Variants of a minibinder against Giardia dolichyldiphosphatase

The starting design was a 65-residue minibinder that laid two helices against a largely helical, hydrophobic surface of dolichyldiphosphatase, a PAP2 family protein from Giardia intestinalis.

Starting design: MSPEEKPKEFRRRVRAIRNPIHAGMLKFVIKFVIEFTKESSAYGIAATVYLFWFLFYIKETNKAD

Target: MILSFDGHMLFHLASQLYPMYTGLWIFCAWLCCSLQKAKSDKTLLAVGCVMLTNPAVSYALKHLLHQPRPCSPDPGMPSAHAFWAAGLSAALFLAAHSQCSRSLSASTTKLAALRLYAYVACFTAPLVAAERIYSREHTIAQVAVGLPLGALYTLLVWGPIKWLSDTIACTLDSIVSRMAKDKGRKAM

Modelled complex:
């Protein structure tokens, strides 16, 4: 079934820009939550760190496998958009699980929001993947490999990257605390 | 309209909409870098890392066209 021209353009743009606007959303969410509590949000930082590494891995795999796209000699295996979309969904589910396990008395609003975004990302991933096939940017195989590989990557690296992101959070909090002390001394 | 011109026209129209969106998002991210560098160098560094990541995706999206 072929979408209308206007509908096809919206679908293509929404899918093509998906990593950019979801990446911006993660960054803004991390920043807002961190500023509200004057302390780096460790859960959202971990999601951000995993997703920062995601395109580097799909880029490396593309150039290692060097499988051409349907309409171009450019490397297409795996689909970077599918790899991102499934990776993001897995990261959000892991973030929600981590929040539930560590913060039994924590705000239910944040946990509900993480679960909502995880479900939205989960249902959006196949739509993004279908658009890549429809636009002939990728073969069915490139997308079908990209989705599970993206989810698997996130599952495998979550533990190590969570540990690293916690260290980064502590460092950021120390720097921000030192700068606040410096401003207090100058204001005297 | 010929089969060759139809995909070329579609891509032209997509770029006409996408390029202003990229420019607007880029201006927004640059404003974040400037404002957070004034407030805190730590958050300025984080925003700068995101800016470079964002520029990478603009480059990759433009290559797809």
């Amino acid at each position: 079934m072929i979408l209308s021209f206007d509908g096809h353009m919206l679908f293509h743009l929404a899918s093509q820009l998906y990593p950019m606007y979801t990446g911006l959303w993660i960054f803004c969410a991390w920043l807002c939550c961190s500023l509200q509590k004057a302390k780096s949000d460790k859960t959202l930082l971990a999601v951000g760190c995993v997703m920062l590494t995601n395109p580097a891995v799909s880029y490396a795999l593309k150039h290692l496998l060097h499988q051409p796209r349907p309409c171009s000699p450019d490397p297409g295996m795996p689909s970077a958009h599918a790899f991102w979309a499934a990776g993001l969904s897995a990261a959000l589910f892991l973030a929600a699980h981590s929040q539930c396990s560590r913060s039994l008395s924590a705000s239910t609003t944040k946990l509900a929001a993480l679960r909502l975004y995880a479900y939205v990302a989960c249902f959006t991933a196949p739509l993004v993947a279908a658009e890549r096939i429809y636009s002939r940017e990728h073969t069915i195989a490139q997308v079908a490999v990209g989705l599970p590989l993206g989810a698997l990557y996130t599952l495998l690296v979550w533990g190590p990257i969570k540990w690293l992101s916690d260290t980064i959070a502590c460092t950021l909090d120390s720097i921000v605390s030192r700068m606040a002390k410096d401003k207090g001394r100058k204001a005297m | 309209m010929s089969p060759e011109e139809k995909p070329k026209e579609f891509r032209r129209r997509v770029r006409a909409i996408r390029n202003p969106i990229h420019a607007g998002m880029l201006k927004f991210v640059i404003k974040f870098v400037i404002e957070f560098t004034k407030e805190s160098s730590a958050y300025g560094i984080a925003a700068t890392v995101y800016l470079f990541w964002f520029l990478f995706y603009i480059k990759e999206t433009n290559k797809a066209d």

Binder helix 1 ran from F10, against target F5, H8, M9 and H12, to F36, against target L31 and L35. Helix 2 ran back alongside it, placing binder Y43 on target W30, Y50 on target G23, L24 and F27, and W53 on target G23, L52 and W84. All structures and outcomes here were computed, and none was checked by experiment.

Variant 1. Changing H to Q at position 22 gave a much higher predicted affinity than the start. In helix 1, both side chains rested on target L17 and M20, while binder F28 gained contact with target C28. The flexible amide may have fitted better than the ring, though the contacts hardly explained so large a gain. This became the incumbent.

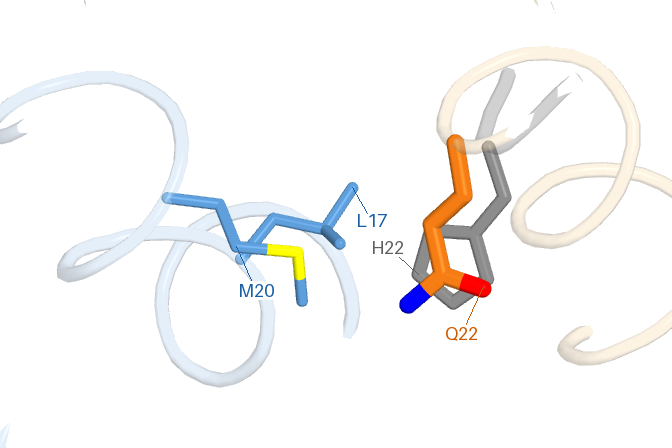
H to Q at position 22, with the old side chain gray, the new one orange, and target L17 and M20 blue. Only one of the repeated predictions is pictured each time, with dashes for its possible hydrogen bonds; the description keeps to bonds found in a majority of the models.

Variant 2. With F to Y at position 10, the design was inferior to the incumbent by the score. Tyrosine kept target M9 and H12 but lost F5 and H8, and binder V14 and I17 lost target L13 and M9, respectively. The added hydroxyl probably displaced the ring and loosened this end of helix 1.

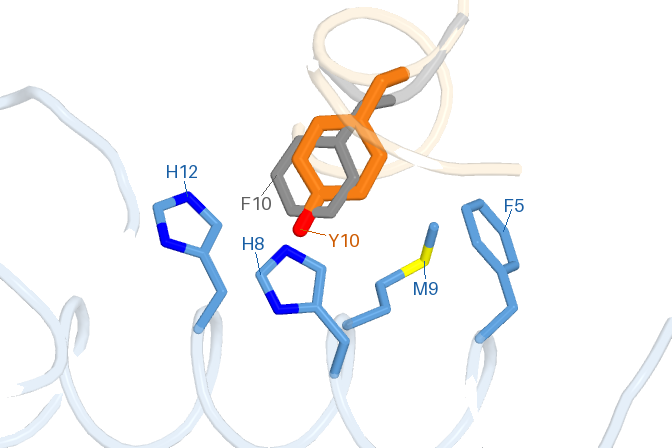
F to Y at position 10, beside target F5, H8, M9 and H12.

Variant 3. F to S at position 10 left predicted affinity far lower than the incumbent's. The binder could not be placed reliably, so its new contacts were unknown. Small, polar serine presumably could not cover the patch of target F5, H8, M9 and H12 as the ring had.

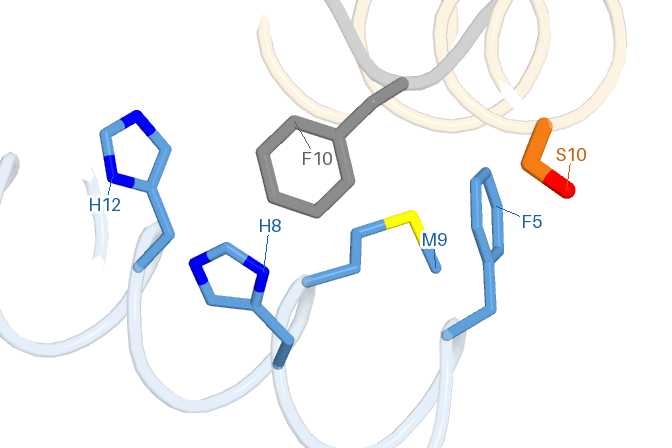
F to S at position 10, overlaid on the earlier design's pose, with target F5, H8, M9 and H12.

Variant 4. F to Y at position 10 and T to I at position 61 were together inferior by the score. Y10 lost target F5 and H12. Near the end of helix 2, residue 61 traded target Q16 and M20 for P19 and P55. The result resembled that of tyrosine alone, leaving the isoleucine's contribution unclear.

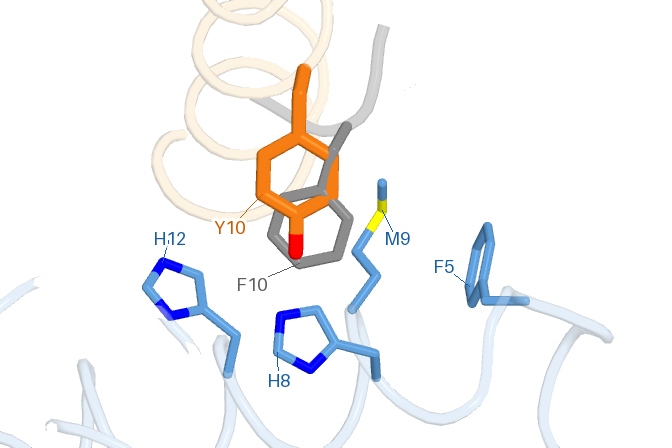
F to Y at position 10, shown with target F5, H8, M9 and H12.

Variant 5. After Y to F at position 50, predicted affinity was higher. This helix 2 ring stayed against target G23, L24 and F27, giving up its hydrogen bond to the backbone of L24. In such nonpolar surroundings, that bond may not have repaid the cost of burying a hydroxyl. The new incumbent carried Q22 and F50.

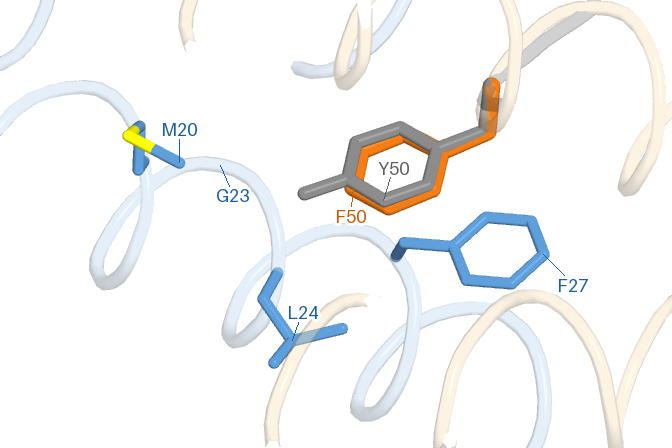
Y to F at position 50, among target M20, G23, L24 and F27.

Variant 6. Pairing V to I at position 14 with F to I at position 50 lowered predicted affinity. In helix 1, I14 added target M9 to H12 and L13. I50 left target G23, L24 and F27 for L52, the binder shifted, and contacts with target C28, L35 and I175 disappeared. Loss of the flat ring was a plausible cause, but neither change was tested alone.

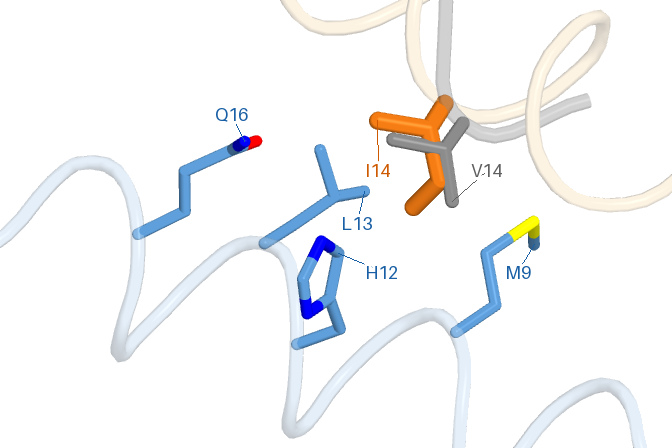
V to I at position 14, near target M9, H12, L13 and Q16.

Variant 7. R to V at position 18, combined with I to M at position 21, was far inferior by the score. In the incumbent's helix 1, R18 had hydrogen-bonded to target Q16 and lain along L13 and L17, and binder I21 had also touched target L17. The variant had no dependable placement. Valine lacks arginine's reach and polar tip, but methionine could have shared the blame.

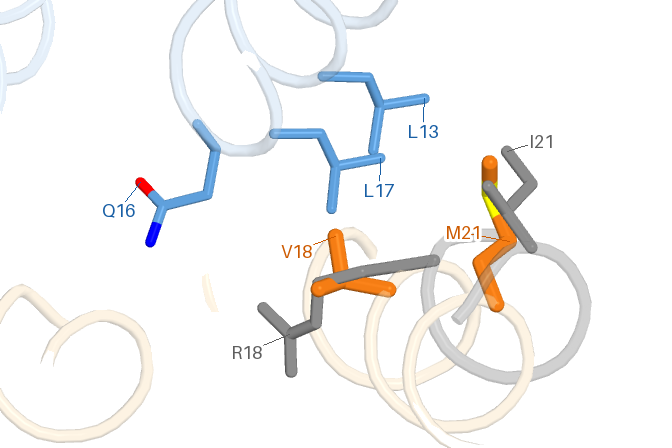
R to V at position 18 and I to M at position 21, with target L13, Q16 and L17.

Variant 8. For F to L at position 10, predicted affinity was lower. Leucine held target F5, H8 and M9 but missed H12. Binder R13 lost its salt bridge to target D6, while binder R11 formed one with target E137. Hydrophobic character alone seemed not to replace the broad aromatic face.

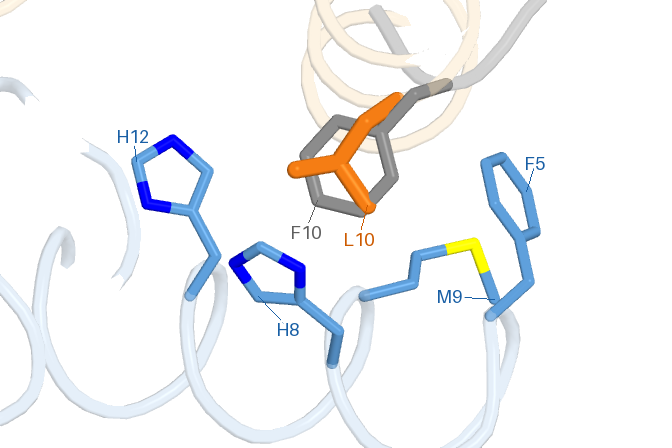
F to L at position 10, beside target F5, H8, M9 and H12.

Variant 9. P to E at position 7 and Y to Q at position 57 made a design superior by the score. Residue 7 had no lasting target contact in either form. In helix 2, Q57 kept target P55 but released P19, M20 and W84, and binder W53 gained a hydrogen bond to the backbone of target L52. Removing proline may have steadied helix 1, or the smaller residue 57 may have let W53 settle. Both changes entered the incumbent, their effects unseparated.

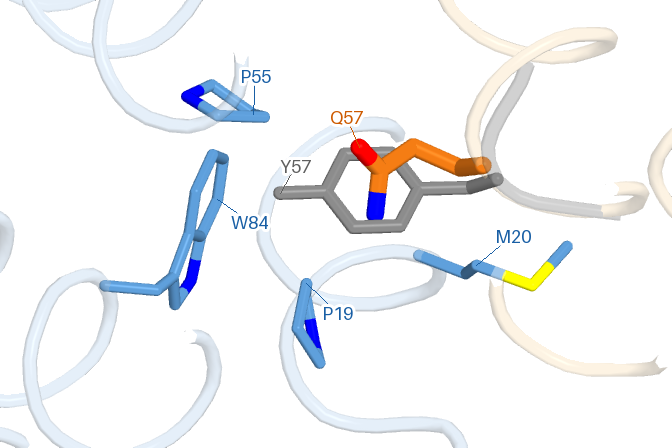
Y to Q at position 57, with target P19, M20, P55 and W84.

Variant 10. Changing F to K at position 54 sent predicted affinity much lower. Lysine still touched target M20 from helix 2 and hydrogen-bonded to the backbone of target P19 and M20, but other binder residues lost contacts with target G23, F27 and C28. Burying a charge here probably cost more than the new bonds returned.

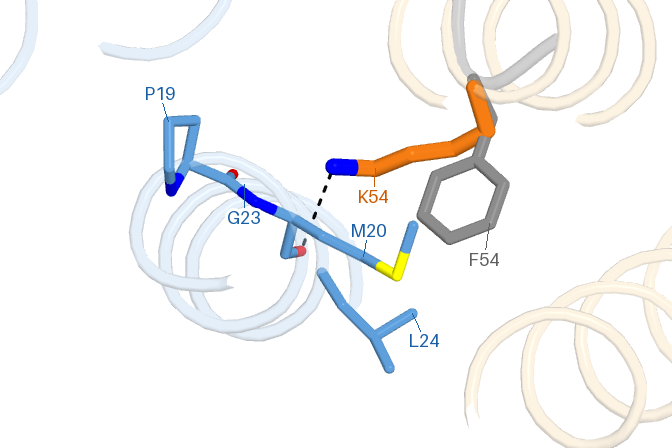
F to K at position 54, near target P19, M20, G23 and L24.

Variant 11. F to S at position 10, now made in the updated incumbent, was inferior by the score. Serine made no persistent contact where phenylalanine had engaged target F5, H8, M9 and H12. The penalty was milder than in variant 3, but again suggested that this patch needed a large side chain.

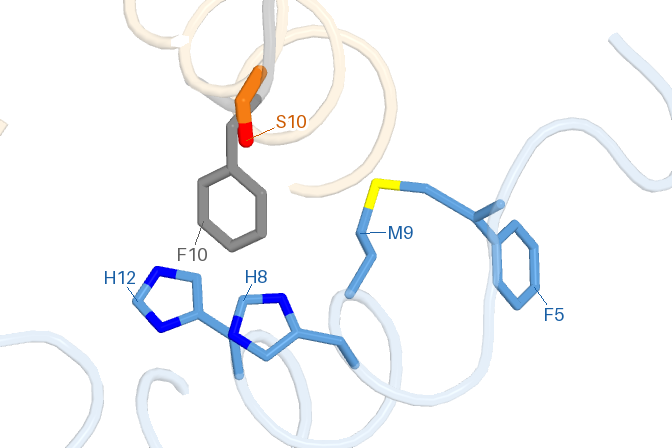
F to S at position 10, shown with target F5, H8, M9 and H12.

Variant 12. F to Y at position 10 plus F to I at position 32 left predicted affinity about the same, and the incumbent stayed. Y10 lost target F5 but kept H8, M9 and H12, now with a hydrogen bond to H8. Binder I32 kept target F27 and lost L31. That bond, absent from the earlier tyrosine variants, may have offset the lost packing.

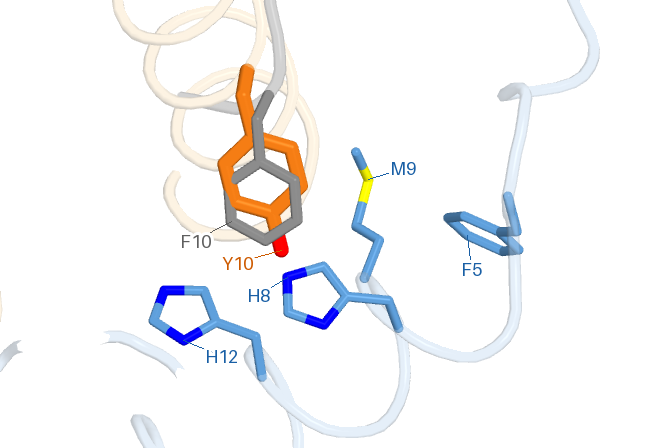
F to Y at position 10, near target F5, H8, M9 and H12.

Variant 13. With F to V at position 36 and Q to E at position 57, the design was roughly level by the score. V36 retained target L31 but not L35, and E57 touched target P55 as glutamine had. Binder Y43 and A47 gained target V176 and F27, respectively, perhaps compensating. Neither change was kept.

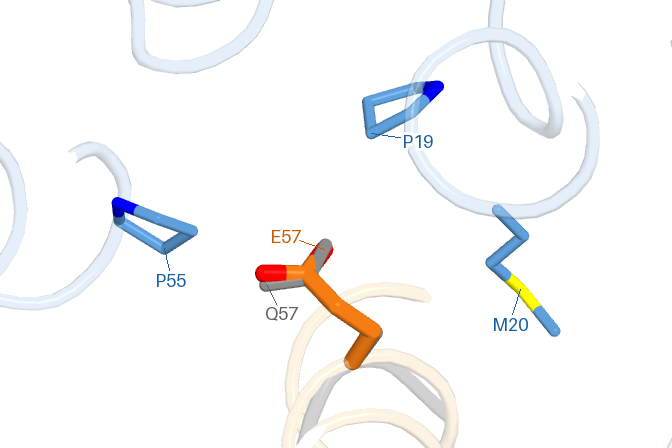
Q to E at position 57, beside target P19, M20 and P55.

Variant 14. F to L at position 32 made little difference to predicted affinity. Leucine met target F27 and L31 just as the ring had, suggesting that this helix 1 site did not require an aromatic residue. The incumbent retained F32.

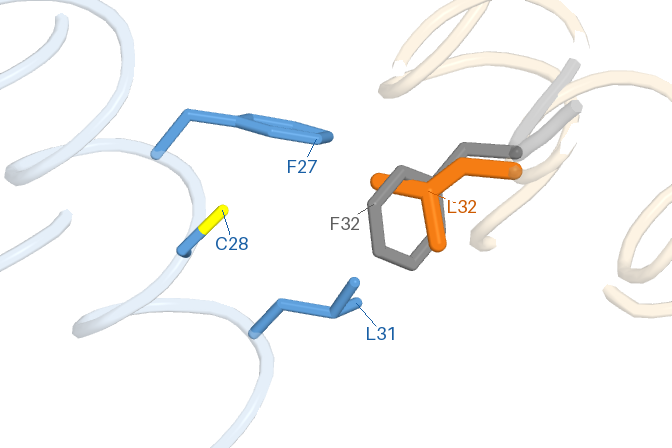
F to L at position 32, with target F27, C28 and L31.

Variant 15. The change of F to T at position 36 was about even by the score and was not adopted. Threonine reached target L31 but not L35. Binder Y43 gained target V176 and a hydrogen bond to the backbone of target S40, which may have balanced the loss late in helix 1.

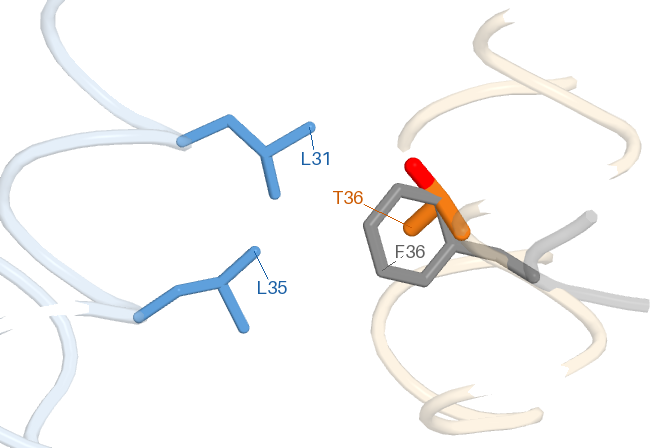
F to T at position 36, beside target L31 and L35.

Variant 16. On its own, F to V at position 36 left predicted affinity essentially unchanged. The contact with target L35 was again lost, and binder Y43 and A47 made the same gains as in variant 13. The match implied that the glutamate in that variant had also been close to neutral. F36 stayed.

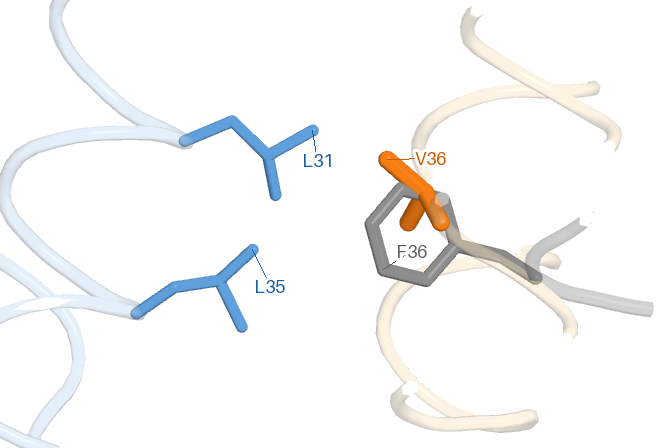
F to V at position 36, with target L31 and L35.

Variant 17. E to K at position 60 was comparable to the incumbent by the score. Glutamate had rested on target Y59, whereas lysine only grazed target P55. Contact with target M20 passed from binder M25 and I58 to Q57 and T61. This end of helix 2 appeared to tolerate either charge, and E60 remained.

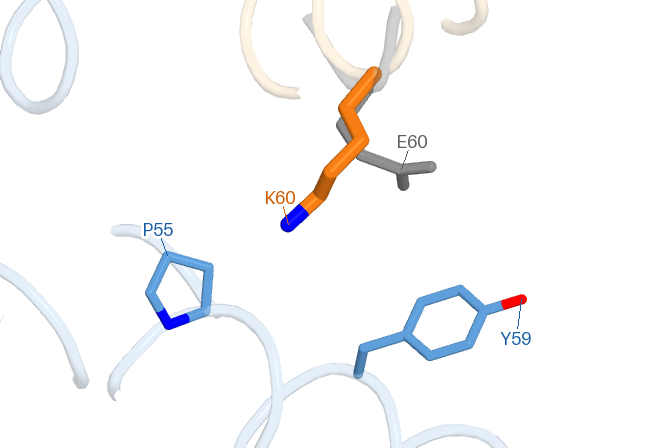
E to K at position 60, near target P55 and Y59.

Variant 18. After F to S at position 50, predicted affinity was far lower. Serine made no stable contact in place of the ring's packing against target G23, L24 and F27. Binder A42 also lost target I175, and binder Y43 lost target L31 and S34. The gap probably loosened the neighbouring stretch of helix 2.

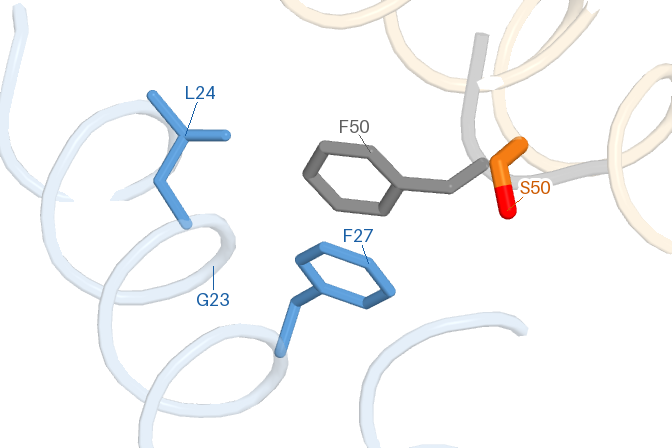
F to S at position 50, with target G23, L24 and F27.

The best design overall was variant 9, with a predicted affinity far higher than the start's and a confidently modelled interface. It carried P to E at position 7, H to Q at position 22, Y to F at position 50 and Y to Q at position 57.

Final design: MSPEEKEKEFRRRVRAIRNPIQAGMLKFVIKFVIEFTKESSAYGIAATVFLFWFLFQIKETNKAD

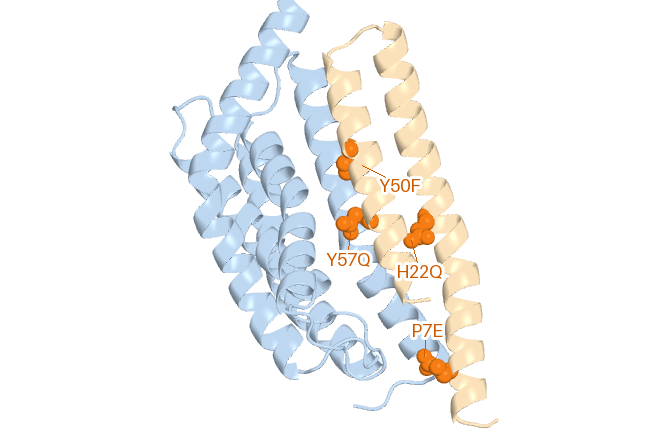
The whole final complex, with the target pale blue, the binder pale orange, and side chains that differ from the start as orange spheres.

For this target, the predictions favored a long hydrophobic face with phenylalanine at binder position 10, against target F5, H8, M9 and H12, and at position 50, against target G23, L24 and F27. Around target M20, they preferred glutamine to histidine at binder position 22 and phenylalanine to lysine at position 54. Binder E7 and Q57 were supported only as a pair, as were R18 and I21. Binder Y43 and W53 made broad aromatic contacts but were never varied.

Smaller side chains were tolerated at binder positions 32 and 36, and either charge at position 60. The predictions argued most strongly against serine at position 10 or 50, a positive charge at position 54, and the joint replacement of R18 and I21 by valine and methionine. Even close substitutes at position 10 brought no predicted benefit: leucine fell short, and designs with tyrosine at best drew level.